Fitting a nanobody to a YdhG-like protein from Plantibacter

A tryptophan carried on a loop, with a lysine on either side, is the landmark of this site on the target, a YdhG-like domain-containing protein from Plantibacter. Nearby strands offer small hydrophobic side chains interspersed with arginines. All structures and binding effects described here are model predictions, and experiments might show something different.

Target sequence: MTSAEVDAYLDSLSHQLKPVVVRLREAIMASDEGFSEHLKWKAPSFVYAGEDRVTFALHPANRIRIVLHRGVQRRADADGFRFEDPSGLVVWAAPDRGVVTFASVEAAADAEAALLELIGRWVRA

Starting nanobody: QVQLQESGGGLVQAGGSLRLSCAVSGITVSIAAMYWYRQAPGKQRELVAIIFPFGFTQYADSAKGRFTISRDNTKNTVYLQMDNLKPEDTAVYYCNAESRDKDYWGQGTQVTVSS

Computed backbone of the complex, before any changes:
Amino acid sequence: MTSAEVDAYLDSLSHQLKPVVVRLREAIMASDEGFSEHLKWKAPSFVYAGEDRVTFALHPANRIRIVLHRGVQRRADADGFRFEDPSGLVVWAAPDRGVVTFASVEAAADAEAALLELIGRWVRA
Amino acid sequence: QVQLQESGGGLVQAGGSLRLSCAVSGITVSIAAMYWYRQAPGKQRELVAIIFPFGFTQYADSAKGRFTISRDNTKNTVYLQMDNLKPEDTAVYYCNAESRDKDYWGQGTQVTVSS
Repeated sequence: MTSAEVDAYLDSLSHQLKPVVVRLREAIMASDEGFSEHLKWKAPSFVYAGEDRVTFALHPANRIRIVLHRGVQRRADADGFRFEDPSGLVVWAAPDRGVVTFASVEAAADAEAALLELIGRWVRA
Repeated sequence: QVQLQESGGGLVQAGGSLRLSCAVSGITVSIAAMYWYRQAPGKQRELVAIIFPFGFTQYADSAKGRFTISRDNTKNTVYLQMDNLKPEDTAVYYCNAESRDKDYWGQGTQVTVSS
């Protein structure tokens, strides 16, 4: 399911890796019926179980960052939260917040399957 | 009622530094996305820096390595430290907050960098 808000954002997006942004948005939404989407932090964001969990960060325009997080407020269990991530894709700023970065179409395509598997585990954690 | 008040602008020589402040009321900066934008005369407003609720930062290419966005949650204030300023950094700098799907803008503070 896609929203008109995100469609309009993507239609007007000026980004060097725009085809990747469009592809990953489609793939994430298709990966689980529990996702919904909207704009958050001026970029597409994916909501699961009522919280923003995966949000694009599209600056600068020559790379894509995908922020894995557990909503806008730090949860009470943040210090005890642990998520096992064998993917090698994420730079973790905290146990409950990390960033995946792609700087080329090829890197994103190569990692897409692993990214979707990671996201699936992430939103259920 | 949300208010963003920028300060710290002024005239500075090339190579100098300024620190901009954005005092915020009506929302909590630690749970908002906070932005600095700038607009030079005759140009479109452009992003300079972002600080996300969890502290992750992003910078425009023109600012990377010279500017640092930060915040002080106890003062509910966001900062932009600008070092090694160049004449092309001359602009009105705006603080912007995104909270609960709404945008809030400050009135801007002028930065003028002389050669």

Residues are numbered sequentially along each chain, without an antibody numbering scheme. At the start, target Trp41 touches all three of the nanobody's binding loops, through Ala33 in CDR1, Phe52, Pro53 and Phe54 in CDR2, and Glu98 in CDR3. Target Lys42 lies against the binder's Tyr35 and Tyr37, makes a hydrogen bond with its Asn96 and forms a salt bridge with its Asp103. Each variant carries an edit to the nanobody and is compared with the reference, the best design up to that point.

The first variant, Phe54→Trp in CDR2, ranks about level with the starting design. The phenylalanine rests against target Trp41, His69 and Arg97, and the larger indole keeps these partners while also reaching Val67. There seems to be room for a bigger ring, but the added contact brings no clear benefit, and the edit is not kept.

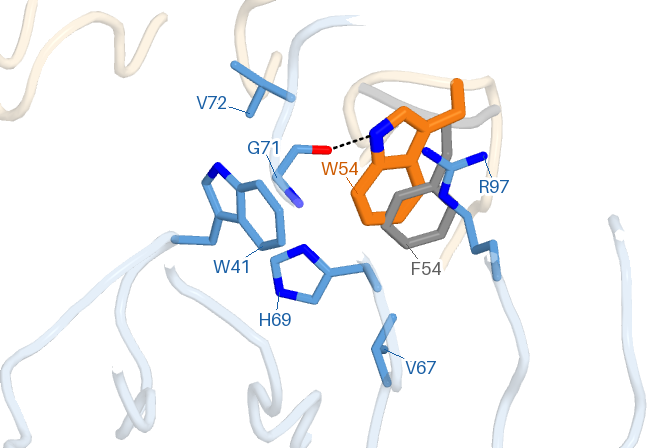
Phe54→Trp, with the old side chain in gray, the new one in orange, and target residues including Trp41, Val67, His69 and Arg97 in blue. Each close-up shows one of several predicted models, with close polar atoms joined by dashes; a bond that most other predictions lack is treated as absent in the text.

Ala33→Pro, in CDR1, is predicted to weaken binding greatly. The alanine sits against target Trp41, whereas the proline variant cannot be placed reliably on the target. Proline restricts the backbone and lacks an amide hydrogen, so it may distort the structure that receives the tryptophan. Alanine stays.

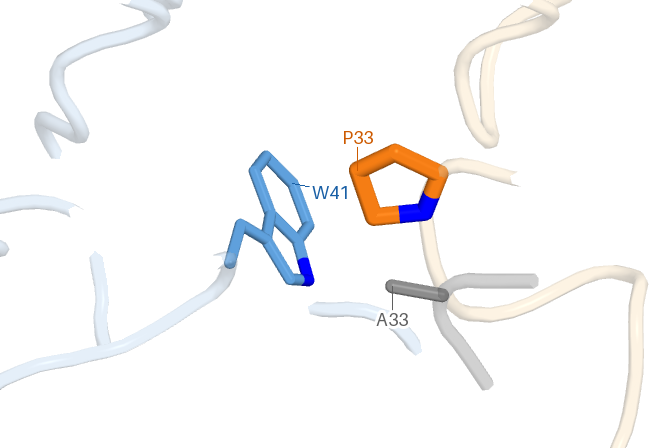
Ala33→Pro beside target Trp41.

With Val29→Phe, also in CDR1, predicted affinity rises sharply. Neither side chain makes a lasting contact with the target, so direct contacts do not explain the gain. The differences appear in CDR2, where binder Phe56 now meets target Ala57 and binder Gln58 gains a hydrogen bond to the backbone of target Leu58. The larger side chain may settle the nanobody's own loops into a better arrangement. This variant becomes the reference.

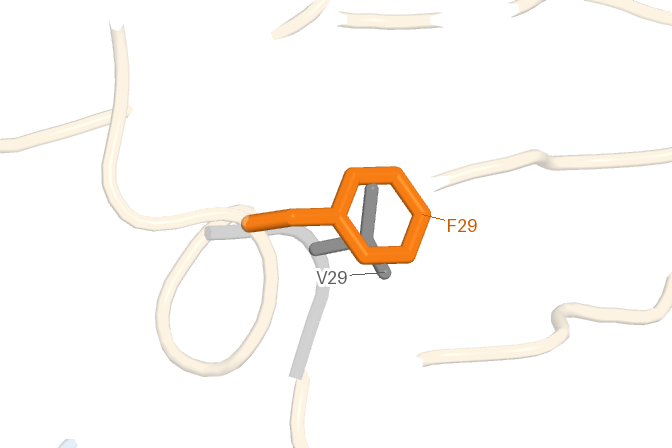
Val29→Phe, with no target residue near enough to be drawn.

Thr57→Trp, in CDR2, ranks far lower than the new reference. The threonine's backbone forms a hydrogen bond with target Arg65, a residue that the tryptophan only grazes. Binder Phe54 also loses target His69, and binder Phe56 loses target Ala57. The bulky indole probably displaces the loop, which would explain how a side-chain edit breaks a backbone bond. The edit is dropped.

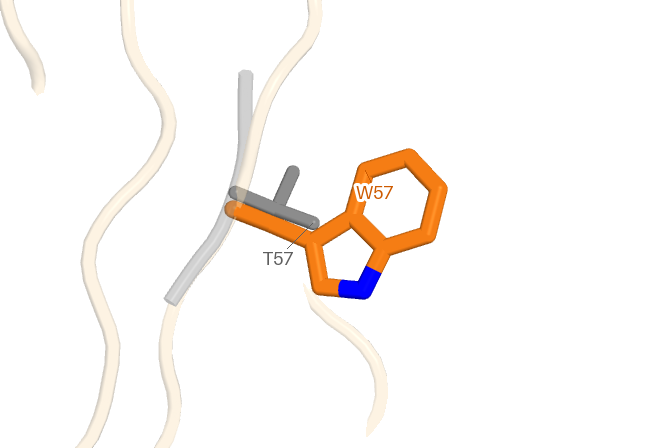
Thr57→Trp, with no target residue within drawing range.

Phe56→Tyr adds a hydroxyl to a CDR2 ring and is expected to hurt binding badly. In the reference, the phenylalanine covers Ala57, Arg65, Val67 and Val99 on the target's strands. Tyrosine gains a hydrogen bond to Arg65 but leaves Ala57, which binder Phe52 picks up. Meanwhile, binder Tyr35 parts from target Trp41 and binder Phe54 from target His69. Accommodating a polar group on this largely hydrophobic patch appears to cost more than the new bond returns, and Phe56 is retained.

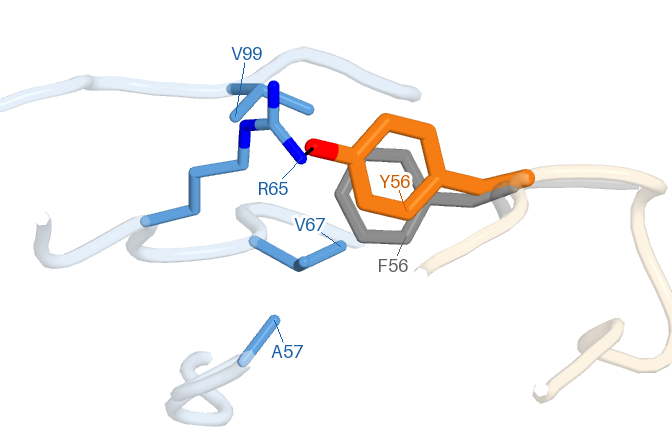
Phe56→Tyr among target Ala57, Arg65, Val67 and Val99.

Phe54→Trp comes up again, now alongside Phe29, and is predicted to strengthen binding. In this background both rings touch target Trp41, Val67, His69 and Arg97, and the edit gives up a hydrogen bond from the residue's backbone to Arg97. The new contacts lie elsewhere: binder Phe52 reaches target Val67, and Asp61 in the binder's framework forms a hydrogen bond with the backbone of target Ala61. The indole may adjust how the whole nanobody sits. An edit that was neutral earlier can thus pay off once another position has changed, and the reference now carries both Phe29 and Trp54.

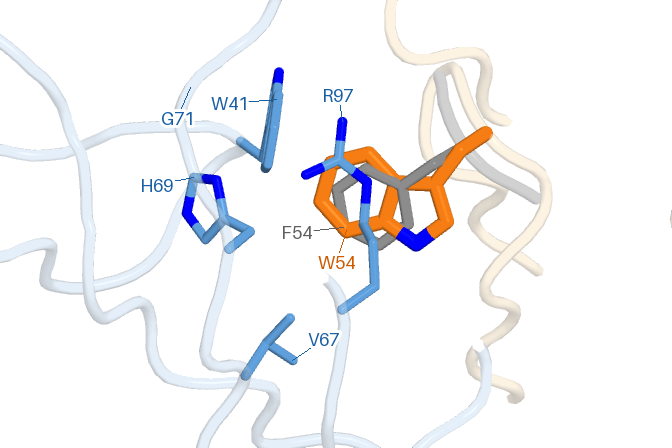
Phe54→Trp with target Trp41, Val67, His69, Gly71 and Arg97.

Predicted affinity falls steeply with Glu98→Val in CDR3. The glutamate lies against target Trp41 and forms a hydrogen bond with its backbone. With valine, no dependable binding arrangement emerges. A short, branched hydrocarbon cannot supply that bond, which is a plausible cause of the loss, and the reference stands.

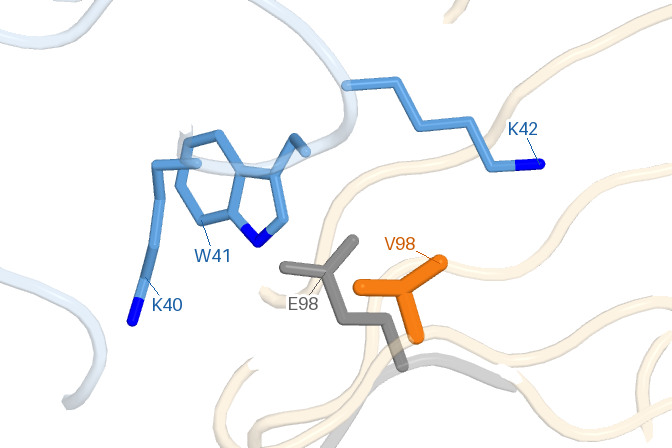
Glu98→Val next to target Lys40, Trp41 and Lys42.

The CDR2 variant Phe56→Leu ranks much lower. Of the ring's target partners, Ala57, Arg65, Val67 and Val99, leucine keeps only Val99, and binder Phe52 also slips away from Val67. Hydrophobicity alone therefore seems insufficient. Together with the tyrosine result, this suggests that the patch suits a broad, flat side chain without a polar tip. Phenylalanine remains.

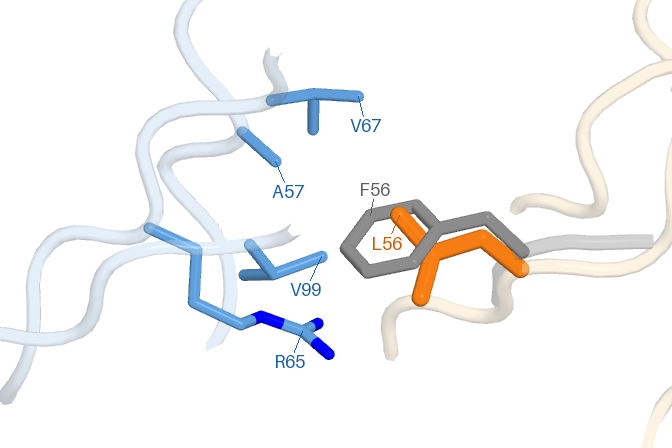
Phe56→Leu with target Ala57, Arg65, Val67 and Val99.

Phe52→His, in the same loop, leaves predicted affinity essentially unchanged. Phenylalanine touches target Trp41 and Val67, while the smaller, more polar imidazole touches only Trp41. The Val67 contact from this position appears to be worth little. With no gain, the edit is set aside.

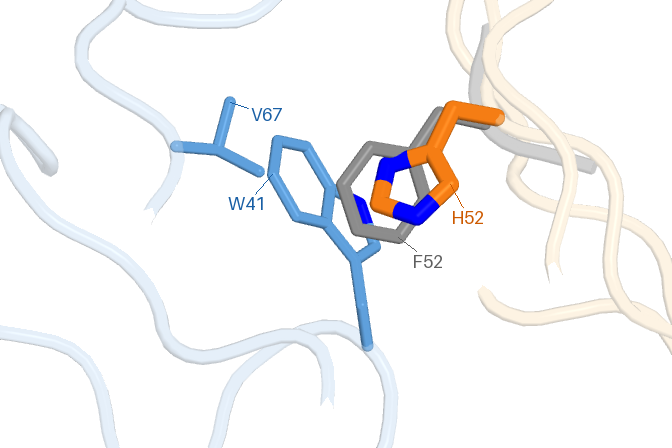
Phe52→His near target Trp41 and Val67.

Phe52→Tyr is expected neither to help nor to hurt. Tyrosine preserves the contacts with target Trp41 and Val67, and its hydroxyl finds no hydrogen-bonding partner on the target. The substitution that was costly at binder position 56 is tolerated here, presumably because the hydroxyl fits without upsetting the packing. The reference is unchanged.

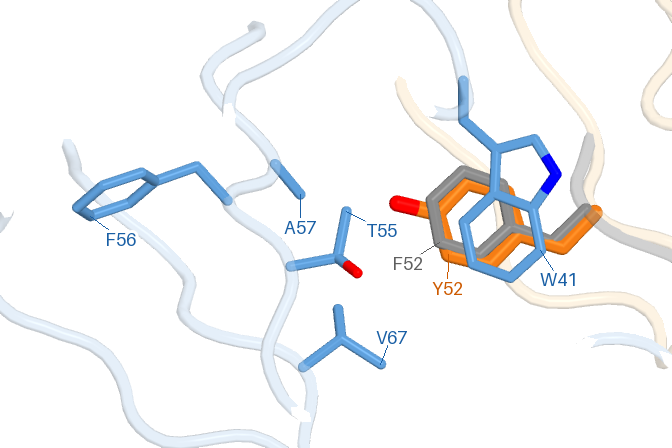
Phe52→Tyr with target residues including Trp41, Ala57 and Val67.

Trp54→Asn, in CDR2, is predicted to weaken binding severely. The indole spans target Trp41, Val67, His69 and Arg97, and with asparagine in its place the modelled complex becomes uncertain. A small polar amide probably offers too little surface to bridge these loop and strand residues, so tryptophan is kept.

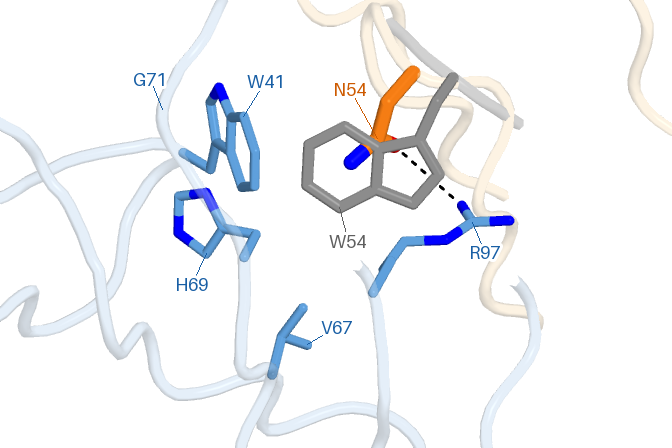
Trp54→Asn amid target Trp41, Val67, His69, Gly71 and Arg97.

Back in CDR3, Glu98→Phe ranks far below the reference. Glutamate's packing and hydrogen bond at target Trp41 give way to a complex too uncertain to read contacts from. An aromatic ring might seem a natural partner for tryptophan, but it cannot replace a carboxylate as an acceptor for a backbone amide. The edit is discarded.

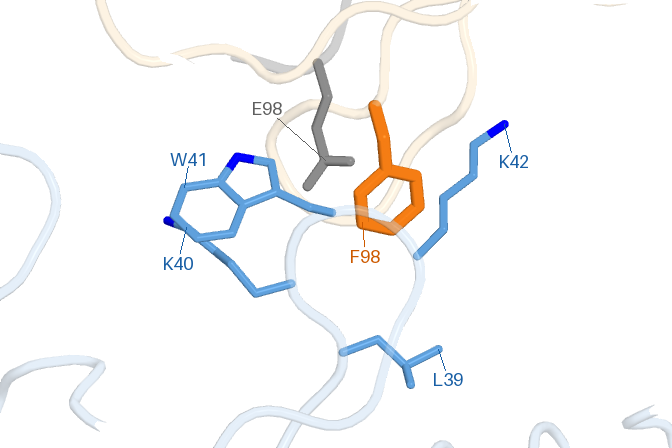
Glu98→Phe beside target Leu39, Lys40, Trp41 and Lys42.

Glu98→Trp brings a large fall in predicted affinity. Where glutamate held the backbone of target Trp41, the variant again has no well-defined fit. The indole nitrogen can donate a hydrogen bond but is no substitute for an acceptor, and extra surface apparently does not compensate. Glutamate stays.

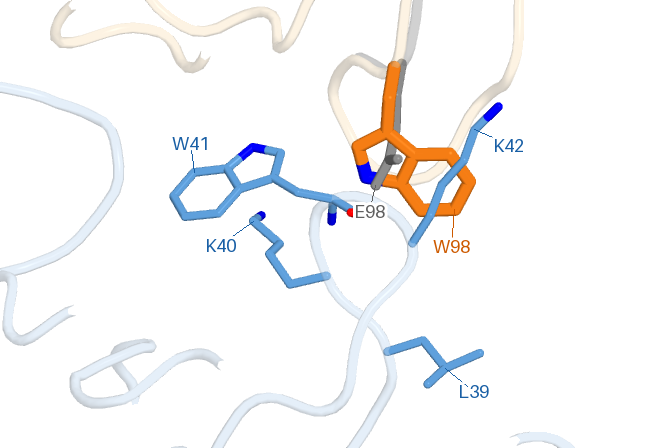
Glu98→Trp with target Leu39, Lys40, Trp41 and Lys42.

Reversing the charge with Glu98→Arg is expected to hurt greatly. No trustworthy arrangement replaces the glutamate's contacts with target Trp41. Arginine is long and polar, but it is a donor, and it brings positive charge toward target Lys40 and Lys42. Valine, phenylalanine, tryptophan and arginine all lack a negatively charged acceptor, which is the simplest explanation for their shared outcome. The reference keeps Glu98.

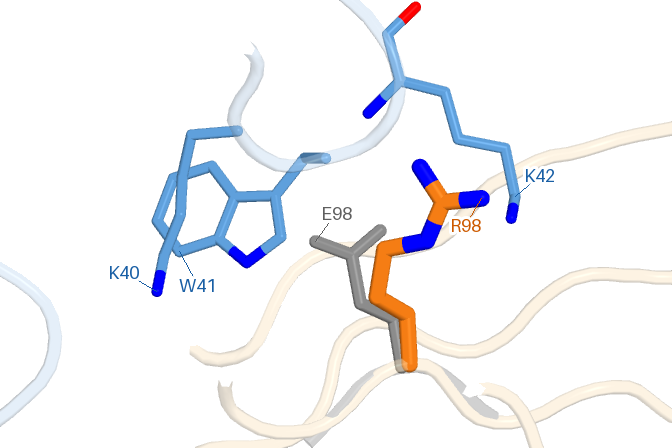
Glu98→Arg laid onto the reference's pose, with target Lys40, Trp41 and Lys42.

Ile31→Asn, in CDR1, makes no appreciable difference to the ranking. Isoleucine leans on Val72 in a target loop, and asparagine touches both Val72 and the adjacent Gln73. That hydrophobic and polar side chains fare alike suggests a forgiving, partly exposed position. The edit is not carried forward.

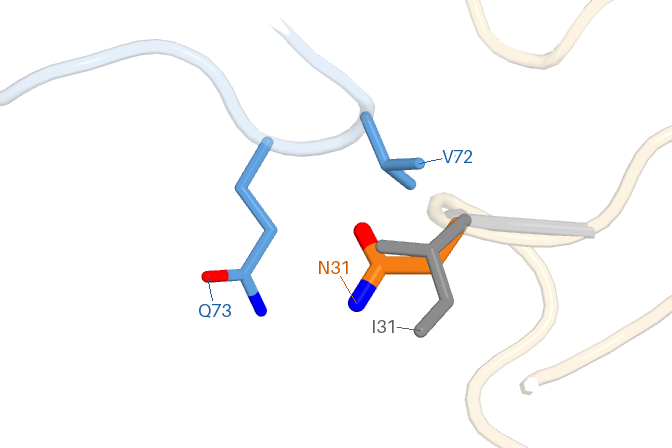
Ile31→Asn alongside target Val72 and Gln73.

For Trp54→Arg in CDR2, predicted affinity drops a long way. The indole's contacts with target Trp41, Val67, His69 and Arg97 have no clear counterpart, since the variant's placement is unreliable. Repulsion from target Arg97 may contribute, but neutral asparagine also fares poorly, so loss of the aromatic surface is the likelier common cause. Trp54 remains.

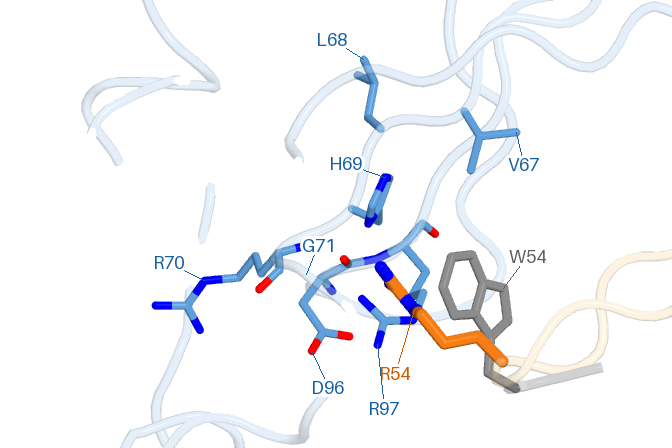
Trp54→Arg laid onto the reference's pose, with target residues including Val67, His69 and Arg97.

Phe52→Leu, in CDR2, ranks higher and becomes the reference. Leucine keeps the contact with target Trp41 and gives up Val67. Binder Pro53 shifts from target Trp41 to Val72, and binder Trp54 also leaves target Val67. These contacts do not readily explain the gain. Since histidine and tyrosine merely match phenylalanine, one possibility is that a compact aliphatic side chain fits against the target's tryptophan more comfortably than a ring does.

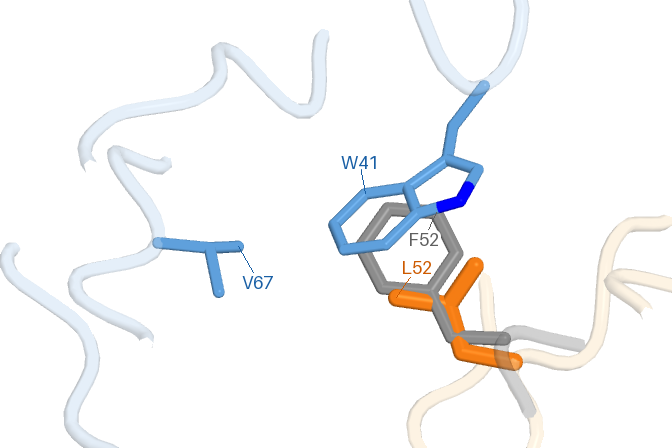
Phe52→Leu beside target Trp41 and Val67.

The best design overall combines Val29→Phe + Phe52→Leu + Phe54→Trp. It ranks far above the starting nanobody, and its interface is predicted with confidence.

Final nanobody: QVQLQESGGGLVQAGGSLRLSCAVSGITFSIAAMYWYRQAPGKQRELVAIILPWGFTQYADSAKGRFTISRDNTKNTVYLQMDNLKPEDTAVYYCNAESRDKDYWGQGTQVTVSS

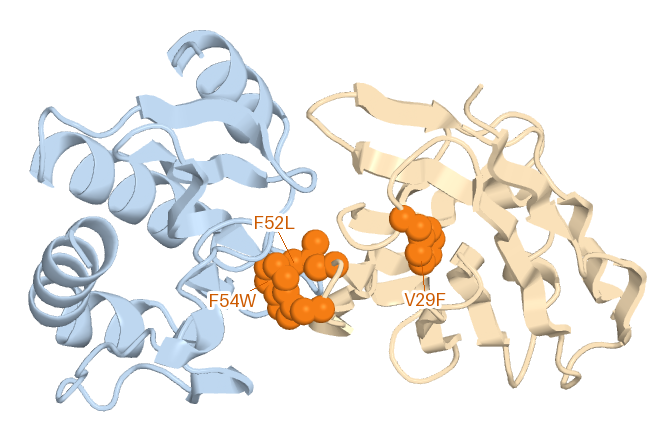
The whole final complex, with the target in pale blue, the binder in pale orange and the side chains that differ from the start as orange spheres.

Against this target, the predictions favor a binder that surrounds Trp41 and covers the neighboring strands. On the nanobody, that means glutamate at position 98 to engage the target's backbone, an aromatic ring at 54, preferably tryptophan once Phe29 is present, and phenylalanine at 56 to lie across target Ala57, Arg65, Val67 and Val99. Binder position 52 tolerates several side chains and does best with leucine among those tried, position 31 accepts isoleucine or asparagine, and Phe29 seems to help indirectly.

The modelled interface also includes polar contacts that no variant tests directly. Binder Asp101 and Asp103 form salt bridges with target Lys40 and Lys42, respectively, binder Asn96 also bonds to Lys42, and binder Gln58 and Asp61 hold the backbone of the target loop running from Leu58 to Ala61. In the binder, the predictions disfavor proline at 33, the bulk of tryptophan at 57, tyrosine or leucine at 56, a small polar or positive side chain at 54, and every replacement tried for the carboxylate at 98.